# Redesigning a minibinder for PTS sugar transporter subunit IIA

The target was PTS sugar transporter subunit IIA from Eubacteriales: MMDIASVLKKDRIILDLDAKDKNEALAKLTDLLFESGALNDKDAFLGDVLSREEISTTGIGNGIAIPHGKSLSVKETTVAIGRLKNETEWESVDGKPVKLVVLLAVNEADKTGVHVKLLSNMARKLASEENCKRLLDAKDADEIIKIFGE

The starting design was a 63-residue minibinder: MEEELEELGLTKEEIEKLAFYASTLYISLSWRYKRSNDEEENEEDKEEIRFVEQLLRRLEEQV

Predicted structure:
């Protein structure tokens, strides 16, 4: 069983992420995953993420996006969180730019249940607009982790 | 008939996509429910939230 709190790590959270567009934001979050030991092959993982972004809307509204990649390059299913320095154009259900990115990194060898449970757990946390505002206003990575752990 | 239903069963990828869409819908309905002052809309949203939550649970069980 997997929840956000159990996979979230400080070295996979970045506030004030400087990116000029969606692809740069995703590339930098992929670098963060690679540098923190989550990925065997960052180029393969980023390629999968970008391919999925071409065919799906991952902005869920209120300035939040939940893109994902699924790859054998992921050592174990985890998450990278980035809060963008500047709001970024992103395909979103409310037509607004994105400021908070929750990138799911899914190990392709994991059973489908692991991925589905992670999504469900995250959805329950983000269903609270109060939590979303707290994430957007958080001062550091420890606050982000605290909010998901509650 | 059973063999035909198995052939039409959802793939792993389809289940994962459905879980993502259901999760997104659950979030947006929950936000709308909290924002609404309309009693009738609130009851409809509450029913849809229950449905989507049950769907998520069933998707979790399929995998």
């Amino acid at each position: 069983m997997m929840d956000i709190a159990s996979v979230l790590k400080k070295d996979r959270i970045i506030l004030d992420l400087d990116a000029k567009d969606k692809n740069e934001a995703l590339a930098k979050l992929t670098d963060l995953l690679f540098e923190s030991g989550a990925l065997n092959d960052k180029d393969a993982f980023l390629g999968d993420v970008l391919s999925r972004e071409e065919i799906s809307t991952t902005g869920i509204g209120n300035g939040i996006a939940i893109p994902h990649g699924k790859s054998l390059s992921v050592k174990e299913t985890t998450v990278a969180i980035g809060r963008l320095k500047n709001e970024t154009e992103w395909e979103s259900v409310d037509g607004k730019p994105v400021k908070l990115v929750v990138l799911l990194a899914v190990n392709e060898a994991d059973k489908t249940g692991v991925h589905v449970k992670l999504l469900s757990n995250m959805a329950r946390k983000l269903a609270s607009e109060e939590n979303c505002k707290r994430l957007l206003d958080a001062k550091d990575a420890d606050e982000i982790i605290k909010i998901f752990g509650e | 008939m059973e063999e035909e239903l198995e052939e039409l069963g959802l793939t792993k990828e389809e289940i994962e996509k459905l879980a993502f869409y259901a999760s997104t819908l659950y979030i947006s309905l929950s936000w709308r429910y909290k924002r609404s002052n309309d009693e009738e809309e609130n009851e409809e949203d509450k029913e849809e939230i229950r449905f989507v939550e049950q769907l998520l649970r069933r998707l979790e069980e399929q995998v």

However plausible they look, the structures and binding effects described here were computed, not measured.

## Trial 1: E16Q

E16Q was computed to be unfavorable relative to the starting design, which remained the parent. E16, on the binder's second helix, had formed a salt bridge with the target's K70 while resting against its T112 and H115. The mutant could not be placed on the target with confidence. Glutamine has nearly the shape of glutamate but no charge, so losing the attraction to K70 was the likeliest cause.

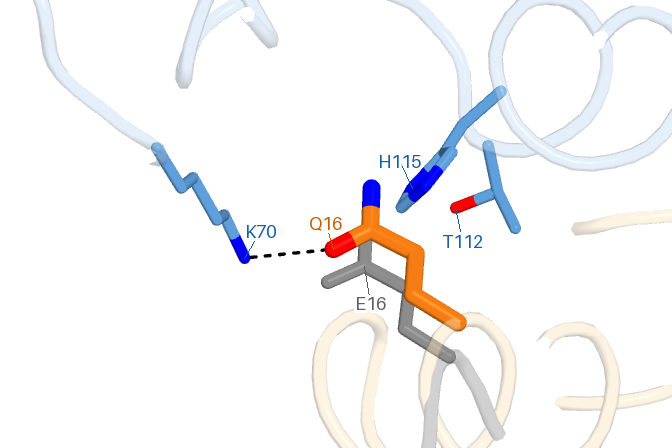
E16Q is shown with the old side chain in gray, the new one in orange and the target's K70, T112 and H115 in blue. Only one of the repeated predictions is pictured each time, with dashes for its possible hydrogen bonds; the text follows the consensus of the predictions, so the two can differ.

## Trial 2: W31H and E60W

Together, W31H and E60W scored far below the parent. W31, on helix 2, had lain against the target's I60, G61, N62, A127, E129 and C132 and hydrogen-bonded to the backbone of L126. The binder's E60, on helix 3, had touched the target's K117, hydrogen-bonded to S120 and paired with R124.

No reliable pose emerged. Histidine covers much less surface than tryptophan, and tryptophan cannot replace an acid in a salt bridge, so either mutation could have done the damage.

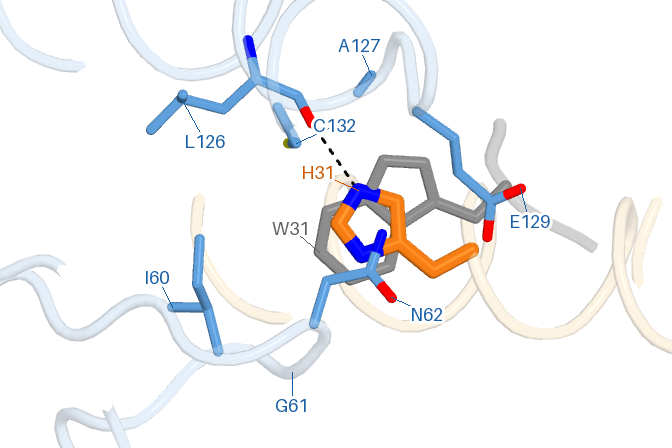
W31H is shown with target residues I60, G61, N62, L126, A127, E129 and C132.

## Trial 3: E16D and F20N

The combination of E16D and F20N scored about level with the parent and was not kept. The shorter D16 still formed the salt bridge with the target's K70 and touched H115, though it no longer reached T112. One helical turn along, F20 had contacted the target's T58, I66 and L119, whereas N20 kept only L119. Set beside E16Q, this suggested that charge mattered more than length at position 16.

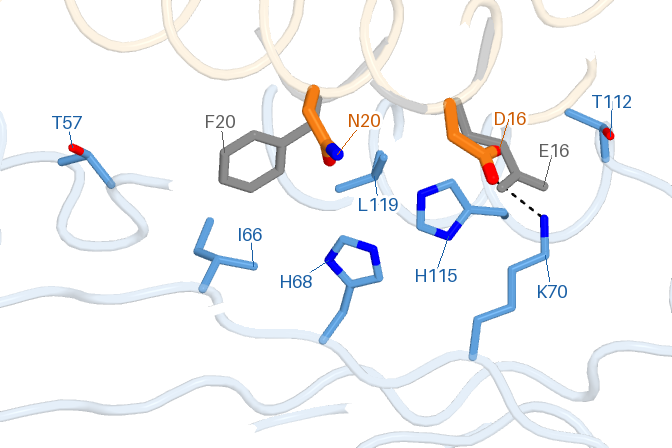
E16D and F20N are shown among target residues including I66, K70, T112, H115 and L119.

## Trial 4: I15F and L56N

I15F with L56N was expected to hurt binding. Both positions were marginal to the interface: I15 on helix 2 grazed the target's T112 and V116, and L56 on helix 3 grazed S120. The mutant's placement was uncertain, and such light contacts did not explain the loss. A bulkier ring or a newly polar side chain may have disturbed the binder's own packing.

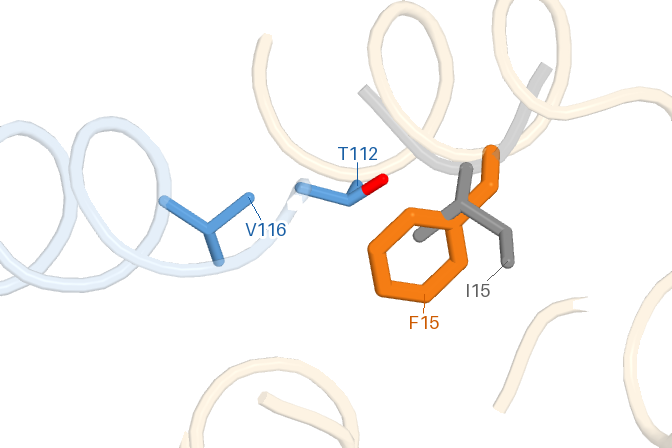
I15F is shown beside the target's T112 and V116.

## Trial 5: A19Q and S23G

A19Q and S23G were jointly computed to be strongly unfavorable. On helix 2, A19 had sat against the target's V116, and S23 had brushed L119, S120 and A123. The new complex had no dependable pose. Glutamine may have been too large where two helices came close, and glycine tends to destabilize a helix, but the trial could not separate these effects.

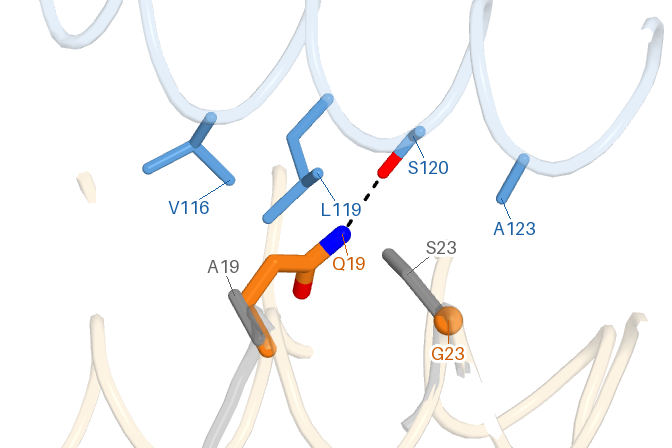
A19Q and S23G are shown with target residues V116, L119, S120 and A123.

## Trial 6: F20L

F20L was expected to make little difference, and the parent stayed. Leucine held on to the target's L119 but gave up the contacts that phenylalanine had made with T58 and I66. Like the asparagine variant before it, this suggested that the aromatic ring contributed less than its contacts implied.

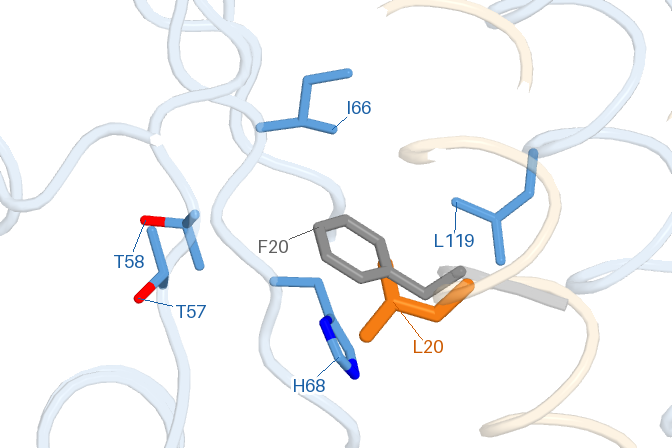
F20L is shown with the target's T57, T58, I66, H68 and L119.

## Trial 7: A19L, Y26F and L59I

The triple mutant A19L, Y26F and L59I scored below the parent. A19 had touched the target's V116, which L59 on helix 3 only skimmed, and Y26 on helix 2 had lain across the target's A123, R124 and A127. The mutant's position on the target was unresolved. Crowding at position 19 would fit both this result and the A19Q variant, although the missing tyrosine hydroxyl or the branched isoleucine could also have mattered.

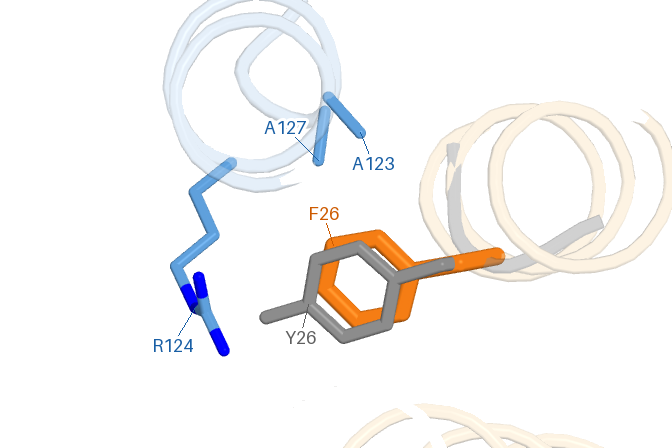
Y26F is shown beside target residues A123, R124 and A127.

## Trial 8: Y26D, I27L and E60W

Y26D, I27L and E60W together were expected to hurt badly. In the parent, Y26 and I27 had covered the target's helix between A123 and A127, with I27 also reaching the target's I60. The binder's E60 had supplied polar bonds to S120 and R124.

The mutant gave no trustworthy pose. It had lost a broad ring, reshaped a hydrophobic contact and removed a salt-bridging acid all at once. E60W had now appeared in two large losses, but never alone, so its share was unknown.

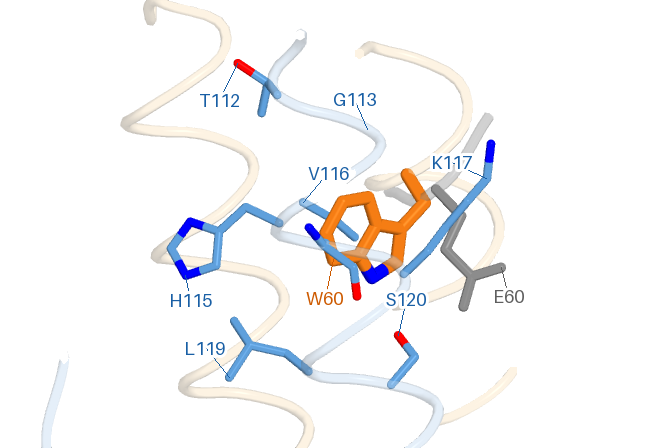
E60W is shown with the variant laid onto the earlier design's pose, near target residues including V116, K117, L119 and S120.

## Trial 9: I27Q

On its own, I27Q scored far below the parent. I27 had nestled among the target's I60, A123, L126 and A127, an entirely nonpolar group, and with glutamine there the binder could not be confidently positioned. An amide in such a patch would give up water without finding good hydrogen-bond partners, which probably explains the cost.

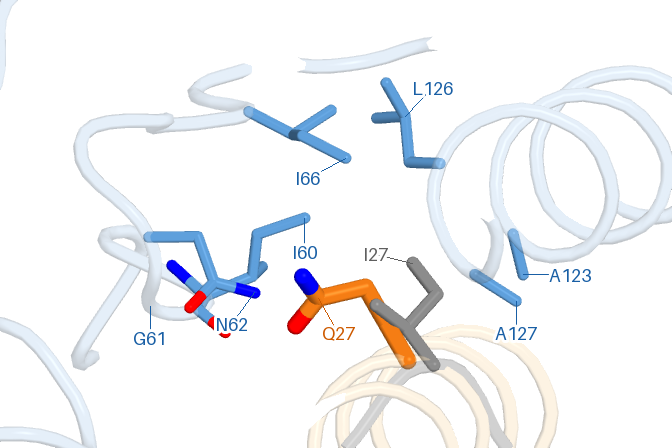
I27Q is shown among target residues including I60, A123, L126 and A127.

## Trial 10: E13M and E16Q

Pairing E13M with E16Q was computed to be unfavorable. E13, early in helix 2, had made no lasting contact with the target, while E16 had held the salt bridge to the target's K70. As with E16Q alone, the pose was uncertain. The methionine evidently did not make up for the missing charge at position 16.

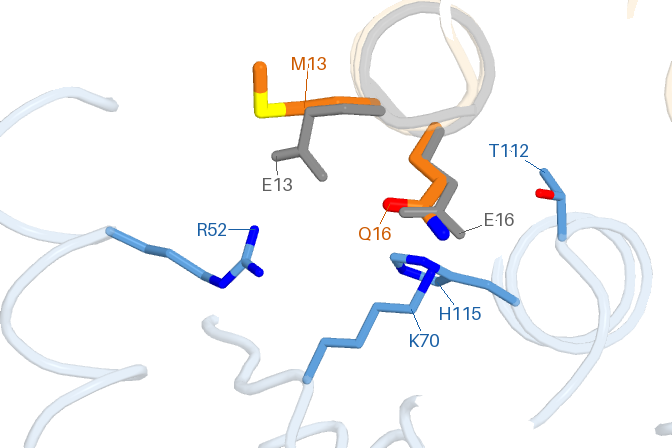
E16Q and E13M are shown with the target's R52, K70, T112 and H115.

## Trial 11: S28R

S28R scored above the parent and took its place. S28, on helix 2, had made no consistent contact with the target. Arginine reached across to hydrogen-bond with the backbone of the target's I60 and to rest against V93. Its long chain and hydrogen-bond-donating tip seemed well suited to loops that serine could not reach. Those gains apparently outweighed a loss at the binder's C-terminus, where V63 slipped away from the target's T112 and V116.

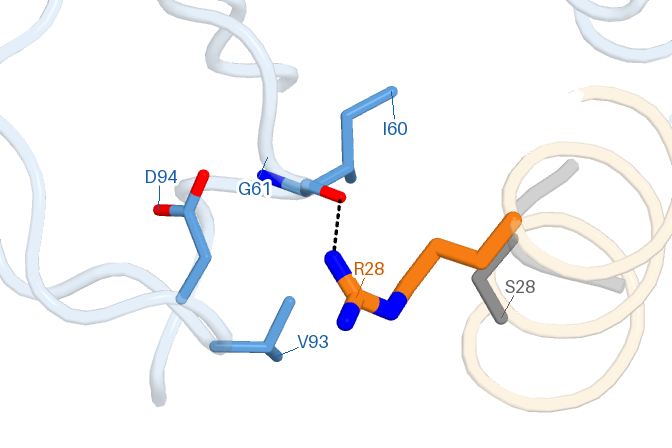
S28R is shown with target residues I60, G61, V93 and D94.

## Trial 12: S30N and K34Q

Added to the S28R parent, S30N and K34Q were expected to help, and both were carried forward. N30 touched the target's A127, just as serine had. K34, a turn further along helix 2, had lacked a stable partner, but Q34 hydrogen-bonded to the backbone of the target's A127 and E129. The binder's V63 also regained its contacts with T112 and V116.

A glutamine amide can both donate and accept hydrogen bonds, which suits exposed backbone at the end of a target helix. That made Q34 a plausible source of the gain, though neither mutation was tested alone.

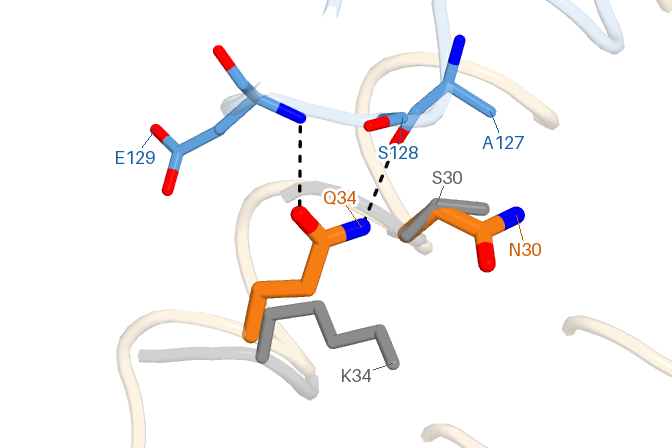
K34Q and S30N are shown beside the target's A127, S128 and E129.

## Trial 13: E16L and A19P

E16L combined with A19P scored below the new parent. L16 lost the salt bridge to the target's K70 and the contacts with T112 and H115, while P19 still touched V116. The binder's nearby K12 also let go, losing its hydrogen bond to the backbone of the target's D110 and its contact with T112, and moving away from the like-charged K70.

This end of helix 2 thus appeared to loosen. The missing acid fitted the earlier results at position 16, but proline, which cannot donate a backbone hydrogen bond, may also have distorted the helix.

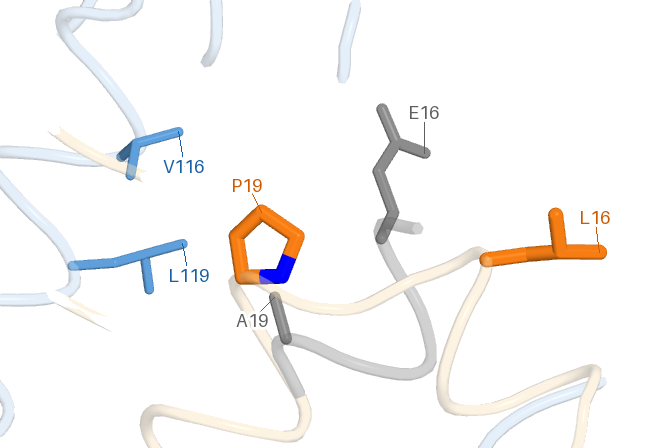
E16L and A19P are shown with the old binder laid onto the new pose, near the target's V116 and L119.

## Trial 14: Q34L, R35K and E53K

The set of Q34L, R35K and E53K was computed to be highly unfavorable. Leucine at 34 could not make glutamine's hydrogen bonds to the target backbone. K35 kept the salt bridge with the target's E129, but lost arginine's packing against that residue and its hydrogen bond to N62. On helix 3, E53 had just reached the target's R124, whereas K53, which shared that residue's positive charge, made no persistent contact. The binder's W31 also lost touch with A127.

The result suggested that a salt bridge alone could not stand in for the hydrogen-bond network at this end of helix 2, though the charge reversal at 53 may have contributed.

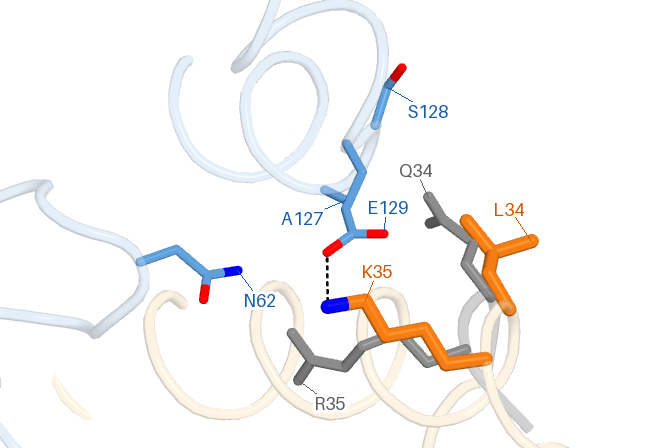
R35K and Q34L are shown with target residues N62, A127, S128 and E129.

## Trial 15: T24V

T24V was computed to be roughly neutral and was not adopted. In the middle of helix 2, valine leaned on the target's I60 just as threonine had. The two side chains have almost the same shape, so the hydroxyl seemed unimportant to this contact.

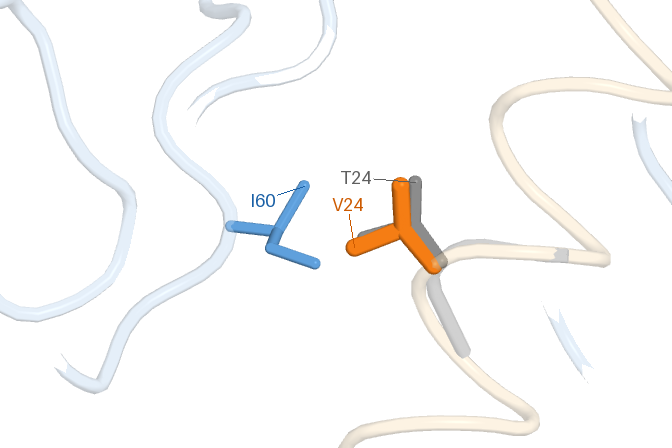
T24V is shown beside the target's I60.

## Trial 16: F20E, N42R and E53D

F20E, N42R and E53D together scored above the parent, and all three were kept. E20 traded phenylalanine's contacts with the target's I66 and L119 for a hydrogen bond to H68. D53 formed a salt bridge with the target's R124, which E53 had only grazed. Position 42, on helix 3, made no regular target contact as either asparagine or arginine.

The earlier variants had suggested that the ring at position 20 was dispensable, and here its replacement found a polar partner. Either new interaction could account for the gain, and an indirect effect of R42 could not be excluded.

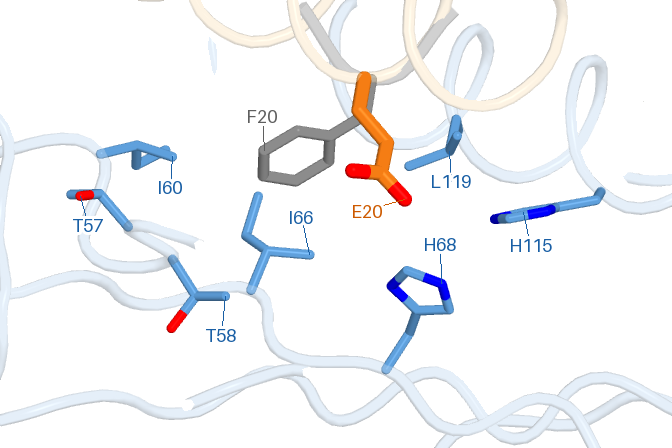
F20E is shown among target residues including I66, H68 and L119.

## The resulting design

The best design came from trial 16 and carried F20E, S28R, S30N, K34Q, N42R and E53D. It scored far above the starting design, and its interface was predicted with confidence.

Its sequence was: MEEELEELGLTKEEIEKLAEYASTLYIRLNWRYQRSNDEEEREEDKEEIRFVDQLLRRLEEQV

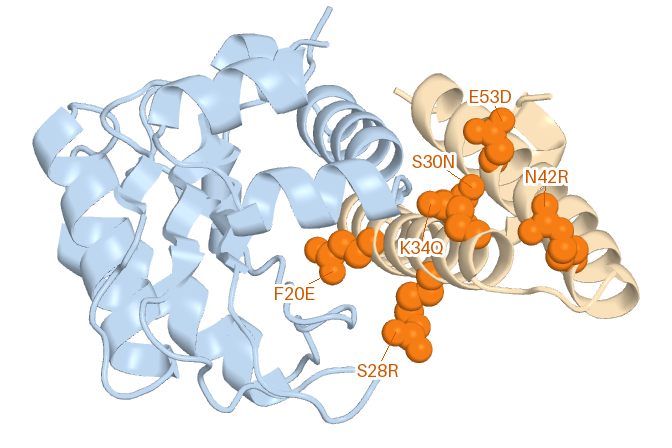
The whole final complex is shown with the target in pale blue, the binder in pale orange and the side chains that differ from the start as orange spheres.

## What this target wants from a binder

The predictions favored a helix with a hydrophobic center. The binder's I27 filled the patch formed by the target's I60, A123, L126 and A127, flanked by Y26 and the broadly contacting W31. The evidence was firmest for a nonpolar side chain at 27, since the two aromatics were changed only in combinations. Threonine and valine served equally at 24, and alanine looked safest at 19, against the target's V116.

Around that center, the predictions favored well-matched polar groups. These were an acid at binder position 16 for the target's K70, arginine at 28 for the backbone of I60, glutamine at 34 for the backbone of A127 and E129, and arginine at 35 for N62 and E129. Acids at binder positions 53 and 60 paired with the target's R124. Position 20 did not need a ring, and glutamate there reached the target's H68.

The clearest things to avoid were glutamine at 27 and loss of the charge at 16. With less certainty, because the mutations came in groups, the predictions also argued against shrinking W31, enlarging A19, putting glycine or proline in the binding helix, removing hydrogen-bonding groups at 34 and 35, and replacing the acids that faced the target's R124 with lysine or tryptophan.